# Nanobody Substitutions at an Interface with Cytidine Deaminase

The target is cytidine deaminase.

Target sequence: MENKKLIEMAIEARDNSSYTPYSNFKVGAAVEMEDGSVYSGGNIEISSYSPTNCAERTAIFKAVSEGHREIKKIAIVSSGGETFPCGVCRQVIREFGKDVQIIIATTPEDYKVFTLEELLPHSFGPEDLGVKNV

Starting nanobody, numbered sequentially along its chain: DVQLVESGGGLVQPGGSLRLSCAASGDTSRISYMGWYRQAPGKQRELVATIDRGGSPYYADSVKGRFTISRDNAKNTVYLQMNSLRPEDTAVYYCNALSSVAIGVMRAYWGQGTLVTVSS

This is the structural model for those sequences.
């Protein structure tokens, strides 16, 4: 899927799938898996705060729950401009791929692409516990 | 589920032409995109061309101006017209469909592939 179309799915999720009654800060994410399947999700705020689930994890966990294990690309877009994944979400992305393209977008036409190594250098992963990356 | 059947692969000389076809069957009403990928020996699968329901095409830079994707929605079939073929176009060509199976979910379906060989 071209990056513009993946970002459009992330925008749709931001606008229509987020639950943000406390902050009104909407984030959407769309993840393309190794077979080309795409999953999207919005952020989900919880009133006690710490159980709040980011858009990235919402999208990734949908895919993983369907048996996918390798992320090819992830697009992230917010209501507040250029938004990077938090440290927890960077670690979750690392779990499911080393060669992930991380797309930080403001519009379908205005985005930057990062590698996971650029955003989470020297990271811990499945191979450090003797598990192959899959 | 969606089933995809490719046809039209074969052996052709450099500068020649081939037309690939991919027929979709099954639950085709939710297909949002169809397209073609290719995989040469020892290389990763790469995007060649896609077309959406509205007929808007996308092409990889390596094939722009030589390949044309088209869609017959009544037959749930996509075509790849490959002109001015080069030895580097030699690959197994795979049909792909992305089906909108739920809100925020596009599931990918793949054909078995058809071999295109460009050699003298």
């Amino acid at each position: 899927m071209e990056n513009k179309k993946l970002i459009e799915m992330a925008i749709e999720a931001r606008d229509n799938s987020s639950y943000t009654p406390y902050s009104n800060f909407k984030v959407g994410a769309a993840v393309e898996m190794e077979d080309g399947s795409v999953y999207s999700g919005g952020n989900i705020e919880i009133s006690s705060y710490s159980p709040t689930n980011c858009a990235e994890r919402t999208a990734i966990f949908k895919a993983v729950s369907e048996g996918h294990r390798e992320i090819k690309k992830i697009a992230i877009v917010s209501s507040g401009g250029e938004t990077f994944p938090c440290g927890v979400c960077r670690q979750v992305i690392r779990e499911f791929g080393k060669d992930v393209q991380i797309i930080i977008a403001t519009t379908p036409e205005d985005y930057k692409v990062f590698t996971l190594e650029e955003l989470l250098p020297h990271s811990f992963g499945p191979e450090d516990l003797g598990v192959k990356n899959v | 589920d969606v089933q995809l059947v490719e046809s039209g692969g074969g052996l052709v000389q450099p500068g020649g032409s081939l037309r690939l076809s991919c027929a979709a069957s099954g639950d085709t009403s939710r297909i949002s995109y169809m397209g073609w990928y290719r995989q040469a020996p020892g290389k990763q699968r790469e995007l060649v061309a896609t077309i959406d329901r509205g007929g808007s095409p996308y092409y990889a830079d390596s094939v722009k101006g030589r390949f044309t994707i088209s869609r017959d929605n009544a037959k749930n079939t996509v075509y790849l017209q490959m002109n001015s073929l080069r030895p580097e176009d030699t690959a197994v060509y795979y049909c792909n469909a992305l089906s909108s199976v739920a809100i925020g979910v596009m599931r990918a379906y793949w054909g078995q592939g058809t071999l295109v060989t460009v050699s003298s």

Every structure and outcome described here, and so every statement about binding, comes from computation rather than measurement.

## CDR3 and the target strand

Round 1 changes the binder's Leu98 and Gly104, both in CDR3, to Gln, which is computed to be strongly unfavorable. In the starting design, Leu98 grazes the target's Met1 and Gly36, while Gly104 pairs backbone to backbone with its strand residue Ser40. The variant cannot be placed reliably, so either Gln could be responsible. The starting design remains the reference, the design against which each variant is judged.

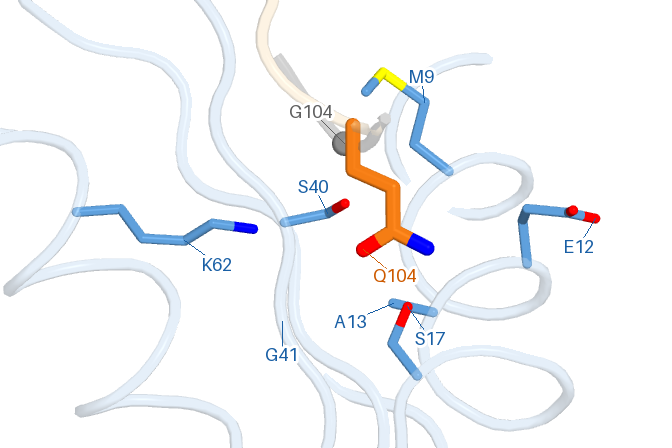
Gly104 to Gln near the target's Ser17, Ser40 and Lys62, with the variant laid onto the earlier pose, the old residue gray, the new one orange and the target blue. Here and below, any dashes link polar atoms that lie close in one sampled model; a bond that most other predictions lack is treated as absent in the text.

In round 2, Leu98 to Ala with Met106 to Leu is predicted to be helpful, and the variant becomes the reference. Ala98 gives up its light contact. Leu106, like Met, rests against the target's Met9 and hydrogen-bonds to the Val38 backbone. The binder's Trp110 no longer leans on target Asp35, but Tyr33, Leu47 and Thr50 gain contacts with the target's Met1 and Glu2, suggesting a closer fit at its amino terminus.

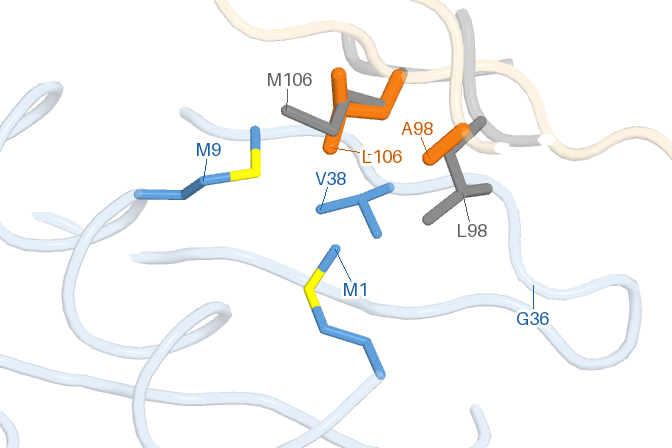
Met106 to Leu and Leu98 to Ala, with the target's Met1, Met9, Gly36 and Val38.

Round 3 combines Gly54 to Asp in CDR2 with Leu106 to Tyr. The pair is computed to be favorable and is carried forward. Position 54 stays clear of the target. Tyr106 keeps the backbone pairing and lies against the target's Val38 as well as Met9, although the binder's Gly104 loses part of its bonding to Ser40. A broad ring plausibly covers this hydrophobic patch better, but Asp54 may also contribute.

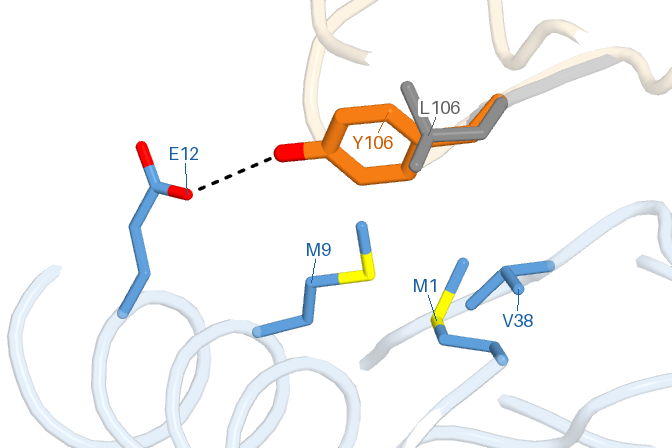
Leu106 to Tyr beside the target's Met1, Met9, Glu12 and Val38.

Round 4 changes Ser32 to Thr in CDR1 and Ala98 back to Leu. This is predicted to be very helpful and gives a new reference. Thr32 has no lasting target contact, and Leu98 only brushes the target's Met1, Met9, Gly36 and Val38. However, the binder's Tyr33 now touches and hydrogen-bonds to target Glu2, and Leu47 reaches Met1. The substitutions may settle their neighbors, and losing Leu98 was perhaps not the useful part of round 2.

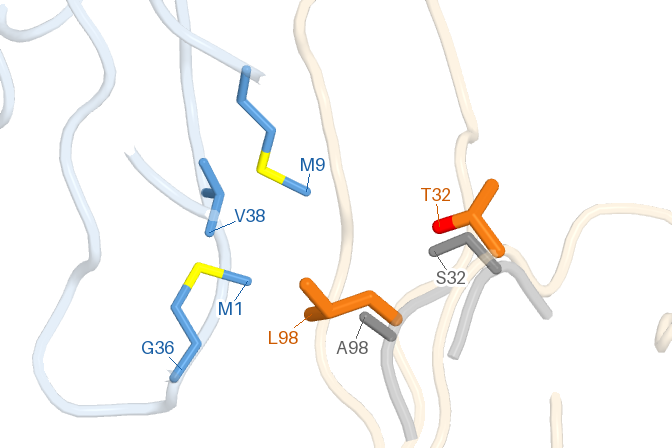
Ala98 to Leu and Ser32 to Thr, with the target's Met1, Met9, Gly36 and Val38.

Gly104 to Asp and Tyr106 to Met, tried in round 5, are computed to be strongly unfavorable. Asp104 keeps the backbone pairing, hydrogen-bonds to the target's Ser17 and Ser40, and forms a salt bridge with Lys62. Met106, though, loses the side-chain contact with target Val38 and a hydrogen bond that Tyr makes to Glu12 in this reference. The gains of round 4 at Met1 and Glu2 also disappear. The new polar contacts evidently do not compensate, and the reference stands.

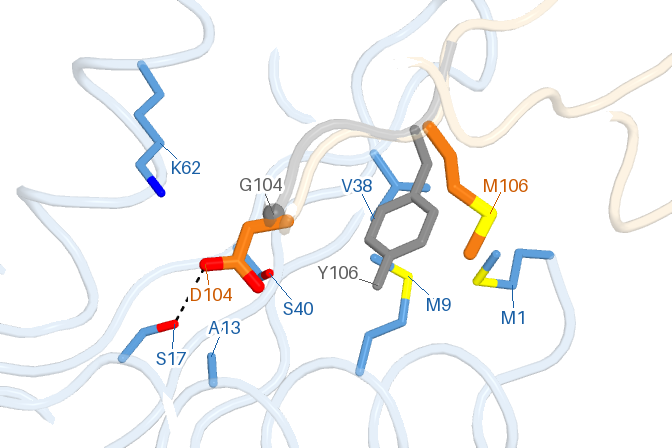
Gly104 to Asp and Tyr106 to Met, with the target's Met9, Ser17, Val38, Ser40 and Lys62.

## CDR1, CDR3 and the target's amino-terminal region

Round 6 pairs Thr32 to Ile with Tyr106 to Met, is predicted to be very harmful, and is set aside. Neither Thr32 nor Ile32 engages the target. Met106 again covers less of the Met9 and Val38 patch and misses Glu12, while the binder's Tyr33 and Leu47 lose their hold on Glu2 and Met1, respectively. The repeated pattern points toward position 106.

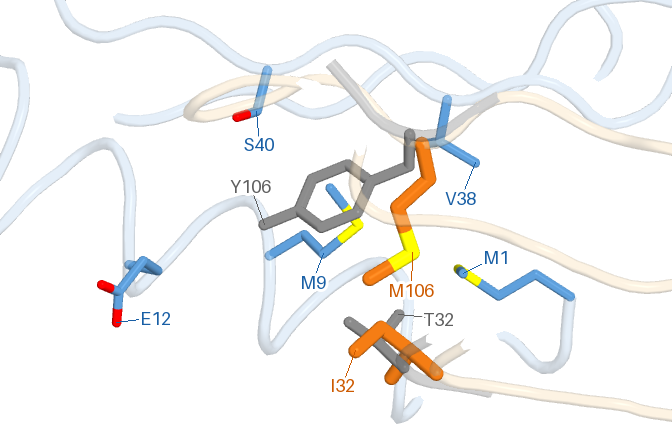
Tyr106 to Met and Thr32 to Ile, with the target's Met1, Met9, Glu12 and Val38.

In round 7, Ser99 to Ala and Ala102 to Gly are predicted to be harmless, with no clear gain, so the reference is unchanged. Neither CDR3 position has a persistent target contact before or after, which may explain why these small changes are tolerated.

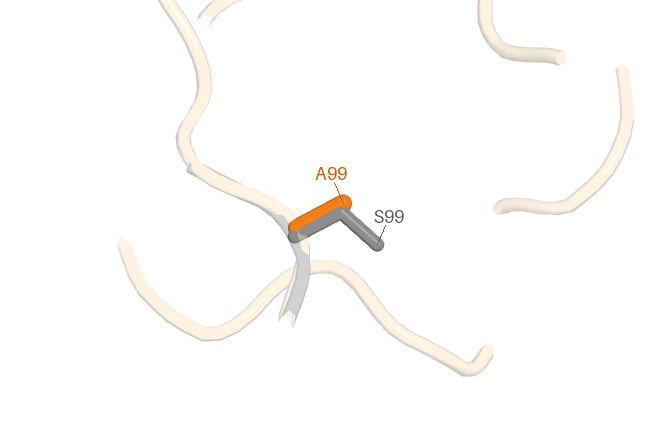
Ser99 to Ala, with no target residue near enough to be drawn.

Round 8 changes Tyr33 to Phe and, in CDR3, Ala108 to Leu. The result is computed to be strongly unfavorable and is discarded. In the reference, Tyr33 lies against the target's Met1, Glu2 and Lys5 and hydrogen-bonds to Glu2. Ala108 sits against target Gly36 and Ser37, bonding to the latter through its backbone. The variant has no dependable binding mode. Phe lacks the hydroxyl and Leu may crowd the strand, but these effects cannot be separated.

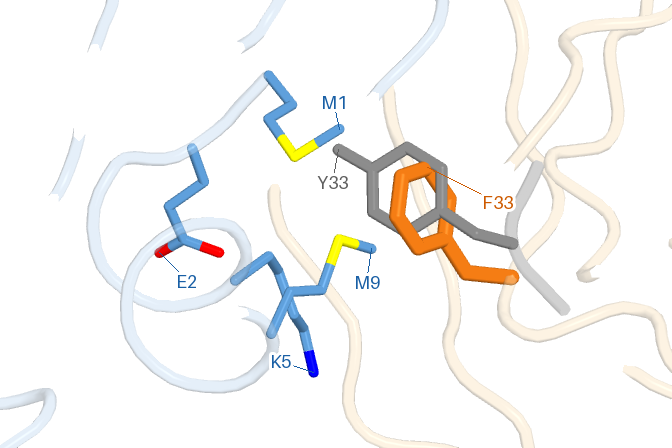
Tyr33 to Phe beside the target's Met1, Glu2, Lys5 and Met9.

For round 9, Val101 to Ile with Tyr106 to Met, the change is predicted to be very harmful and is not kept. Position 101 stays off the target, and the losses at the target's Val38, Glu12, Met1 and Glu2 repeat those of rounds 5 and 6. With different partners giving the same result, removal of the Tyr106 ring is the likeliest cause.

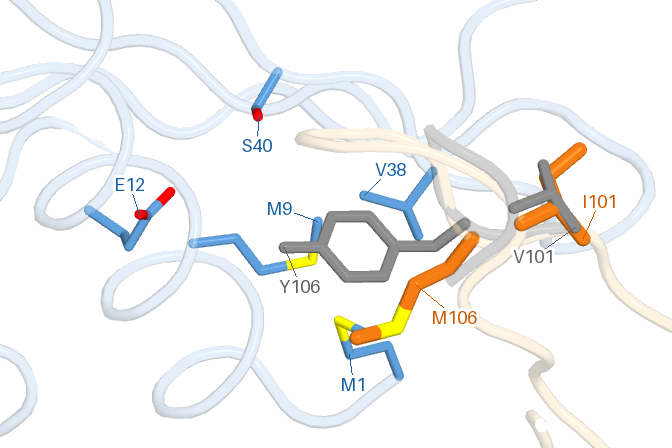
Tyr106 to Met and Val101 to Ile, with the target's Met1, Met9, Glu12 and Val38.

Round 10 introduces Tyr33 to Trp and, in CDR2, Pro57 to Thr. Together they are computed to be favorable and form the new reference. Position 57 makes no regular target contact. Trp33 no longer rests on the target's Glu2 but still hydrogen-bonds to it and lies against Met1 and Lys5. The binder's Leu98 settles more firmly onto Met1, while Asp52 approaches the similarly charged Glu8 of the target. An indole offers both a wide face and a hydrogen-bond donor, which may suit this site, though Thr57 could share the credit.

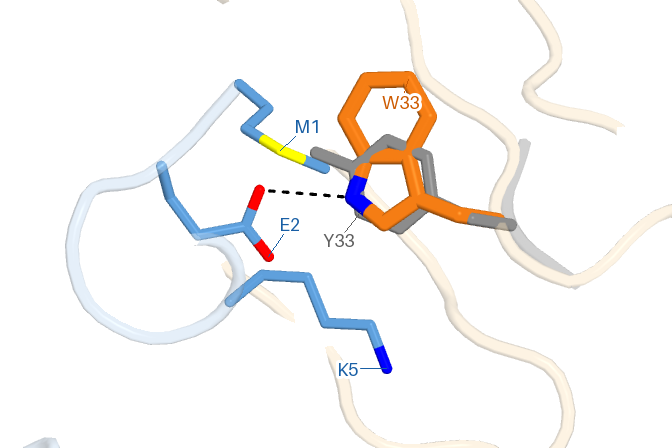
Tyr33 to Trp beside the target's Met1, Glu2 and Lys5.

Leu98 to Thr and Ala108 to Leu, in round 11, are predicted to be very harmful, and the reference stays. As in round 8, a variant with Leu108 finds no reliable placement, which fits a shortage of room over the target's Gly36 and Ser37. The smaller, polar Thr98 may also be a poor substitute for Leu against target Met1.

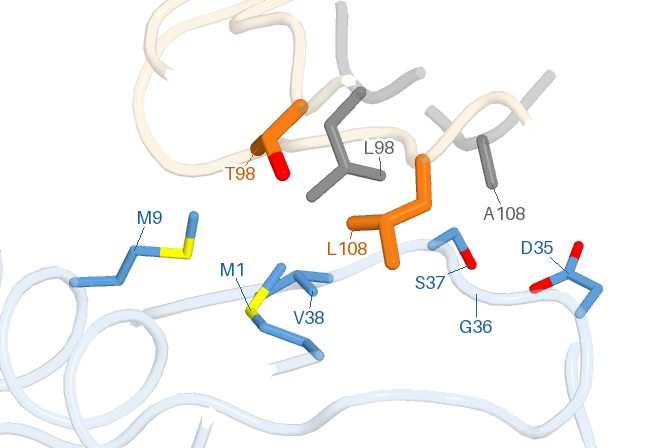
Ala108 to Leu and Leu98 to Thr, with the target's Met1, Met9, Gly36 and Ser37.

## CDR2 and the strand-pairing segment of CDR3

Round 12 changes Asp52 to Ser and Tyr106 to Glu, a combination that is computed to be strongly unfavorable and is dropped. Ser52 removes the like-charge approach to the target's Glu8 but also the salt bridge with Lys5, which it merely skims. Glu106 preserves the contacts with target Met9 and Val38, yet puts a charge on a hydrophobic patch, probably at a cost. The binder's Ile103 also loses its backbone hydrogen bond to target Lys62.

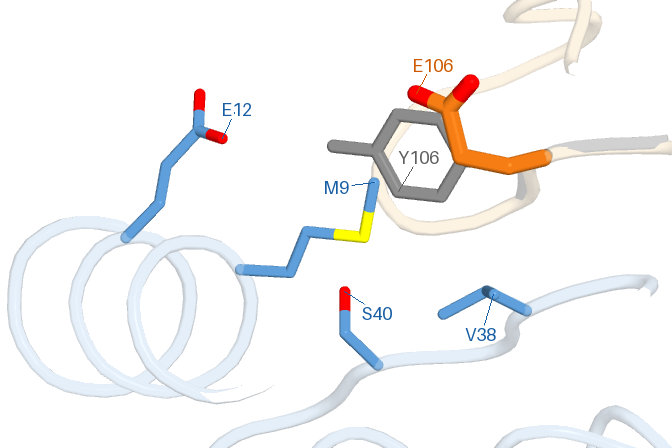
Tyr106 to Glu beside the target's Met9, Glu12, Val38 and Ser40.

In round 13, Tyr58 to Glu in CDR2 with Gly104 to Tyr is predicted to be very harmful and is not adopted. Glu58 still touches the target's Glu2 and adds a salt bridge to Lys4. Tyr104 keeps its backbone pairing and spreads over target Glu12, Ser17 and Ser40, while the Ile103 bond to Lys62 is lost. These largely added contacts do not explain the drop. An acid beside Glu2 could be costly, or the loop may need the flexibility of Gly.

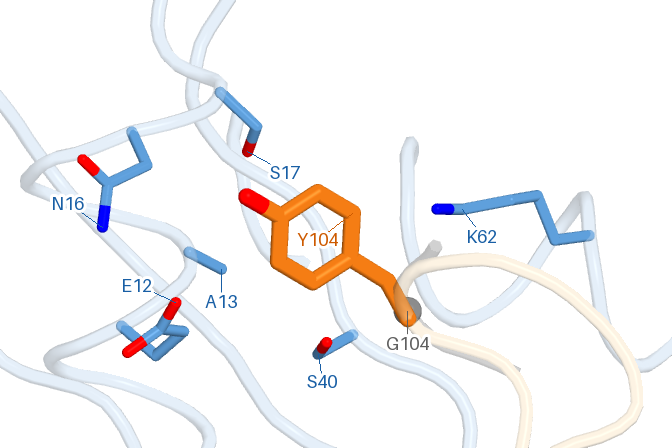
Gly104 to Tyr among the target's Glu12, Ser17, Ser40 and Lys62.

Round 14, Val105 to Ala with Ala108 to Val, is computed to be strongly unfavorable, leaving the reference in place. Ala105 still meets the target's Tyr39, with less surface to offer. Val108 extends to target Asp35 but loses the backbone hydrogen bond to Ser37. The binder's Arg107 salt bridge with target Glu66 and the Trp33 bond to Glu2 also break. A branched side chain at 108 may push CDR3 off the strand, although the smaller residue at 105 could contribute.

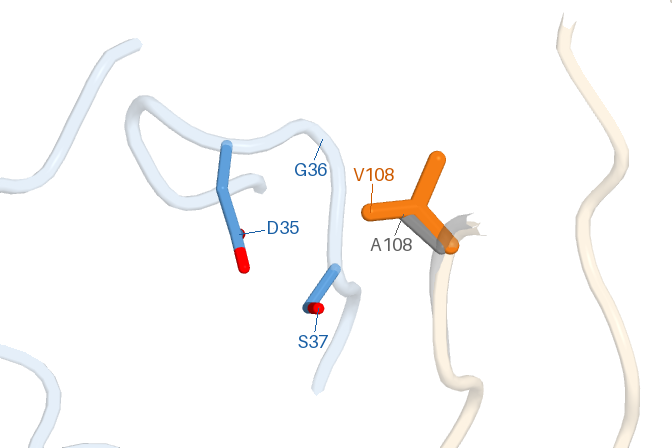
Ala108 to Val over the target's Asp35, Gly36 and Ser37.

Round 15 reverts Trp33 to Tyr and Tyr106 to Met. This is predicted to be very harmful and is rejected. Tyr33 holds only the target's Met1, and Met106 again gives up side-chain contact with Val38. The binder's Leu47 and Thr50 also draw away from target Met1 and Glu2. Since Tyr33 reached Glu2 and Lys5 when accompanied by Tyr106, the two sites appear to be coupled.

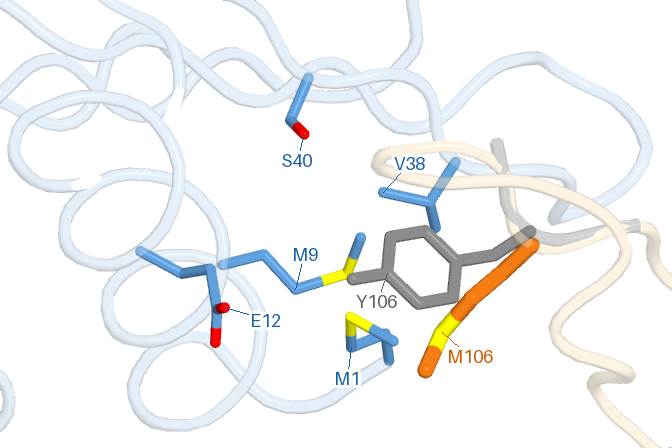
Tyr106 to Met beside the target's Met1, Met9, Glu12 and Val38.

In round 16, Tyr58 to Lys and Ala108 to His are computed to be strongly unfavorable and are not retained. Tyr58 had rested on the target's Glu2, and Ala108 on Gly36 and Ser37, but the variant's position on the target is uncertain. Although Lys could in principle pair with Glu2, no benefit emerges. His108 fits the pattern of larger residues faring badly there.

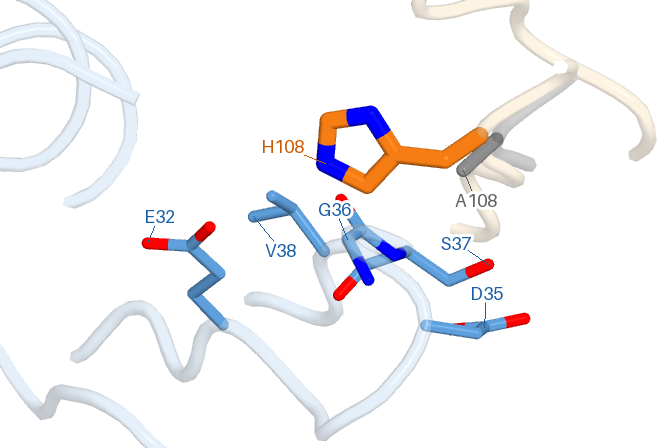
Ala108 to His near the target's Asp35, Gly36 and Ser37, with the variant laid onto the earlier pose.

## The interface as a whole

The best design is that of round 10, which is predicted to be a large improvement on the start and has a confidently modelled interface. It carries Ser32 to Thr, Tyr33 to Trp, Gly54 to Asp, Pro57 to Thr and Met106 to Tyr.

Final sequence: DVQLVESGGGLVQPGGSLRLSCAASGDTSRITWMGWYRQAPGKQRELVATIDRDGSTYYADSVKGRFTISRDNAKNTVYLQMNSLRPEDTAVYYCNALSSVAIGVYRAYWGQGTLVTVSS

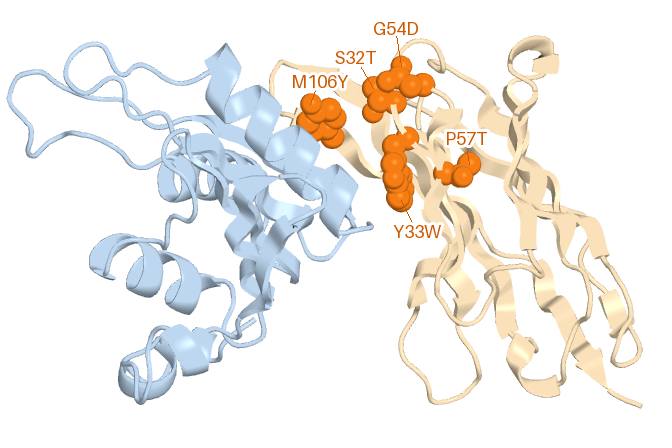
The final complex, with the target pale blue, the binder pale orange and the side chains that differ from the start as orange spheres.

Because substitutions always came in pairs, preferences at single positions are inferences. The predictions favor a CDR3 that lies along the target strand, with the binder's Gly104, Tyr106 and Ala108 bonding through their backbones to Ser40, Val38 and Ser37. Position 106 appears to want a broad aromatic over target Met9 and Val38, while 104 and 108 are best left small. Around them, the favored design keeps hydrophobic Val105 against target Tyr39, cationic Arg107 opposite Glu66, and hydrogen bonds from Ile103 to Lys62 and from Trp110 to Asp35.

At the target's amino terminus, the predictions favor an aromatic hydrogen-bond donor at binder position 33, with Trp in the best design. Leu47 and Leu98 supply hydrophobic surface for target Met1, whose backbone bonds to the binder's Tyr37. Thr50 and Tyr58 meet target Glu2, and acidic Asp52 pairs with Lys5.

The computed outcomes argue most consistently against Met in place of Tyr106 and against enlarging 104 or 108. More tentatively, they discourage charges at 58 or 106 and polar residues at 98. New side-chain contacts are not predicted to pay when the existing hold on the strand or the amino terminus loosens.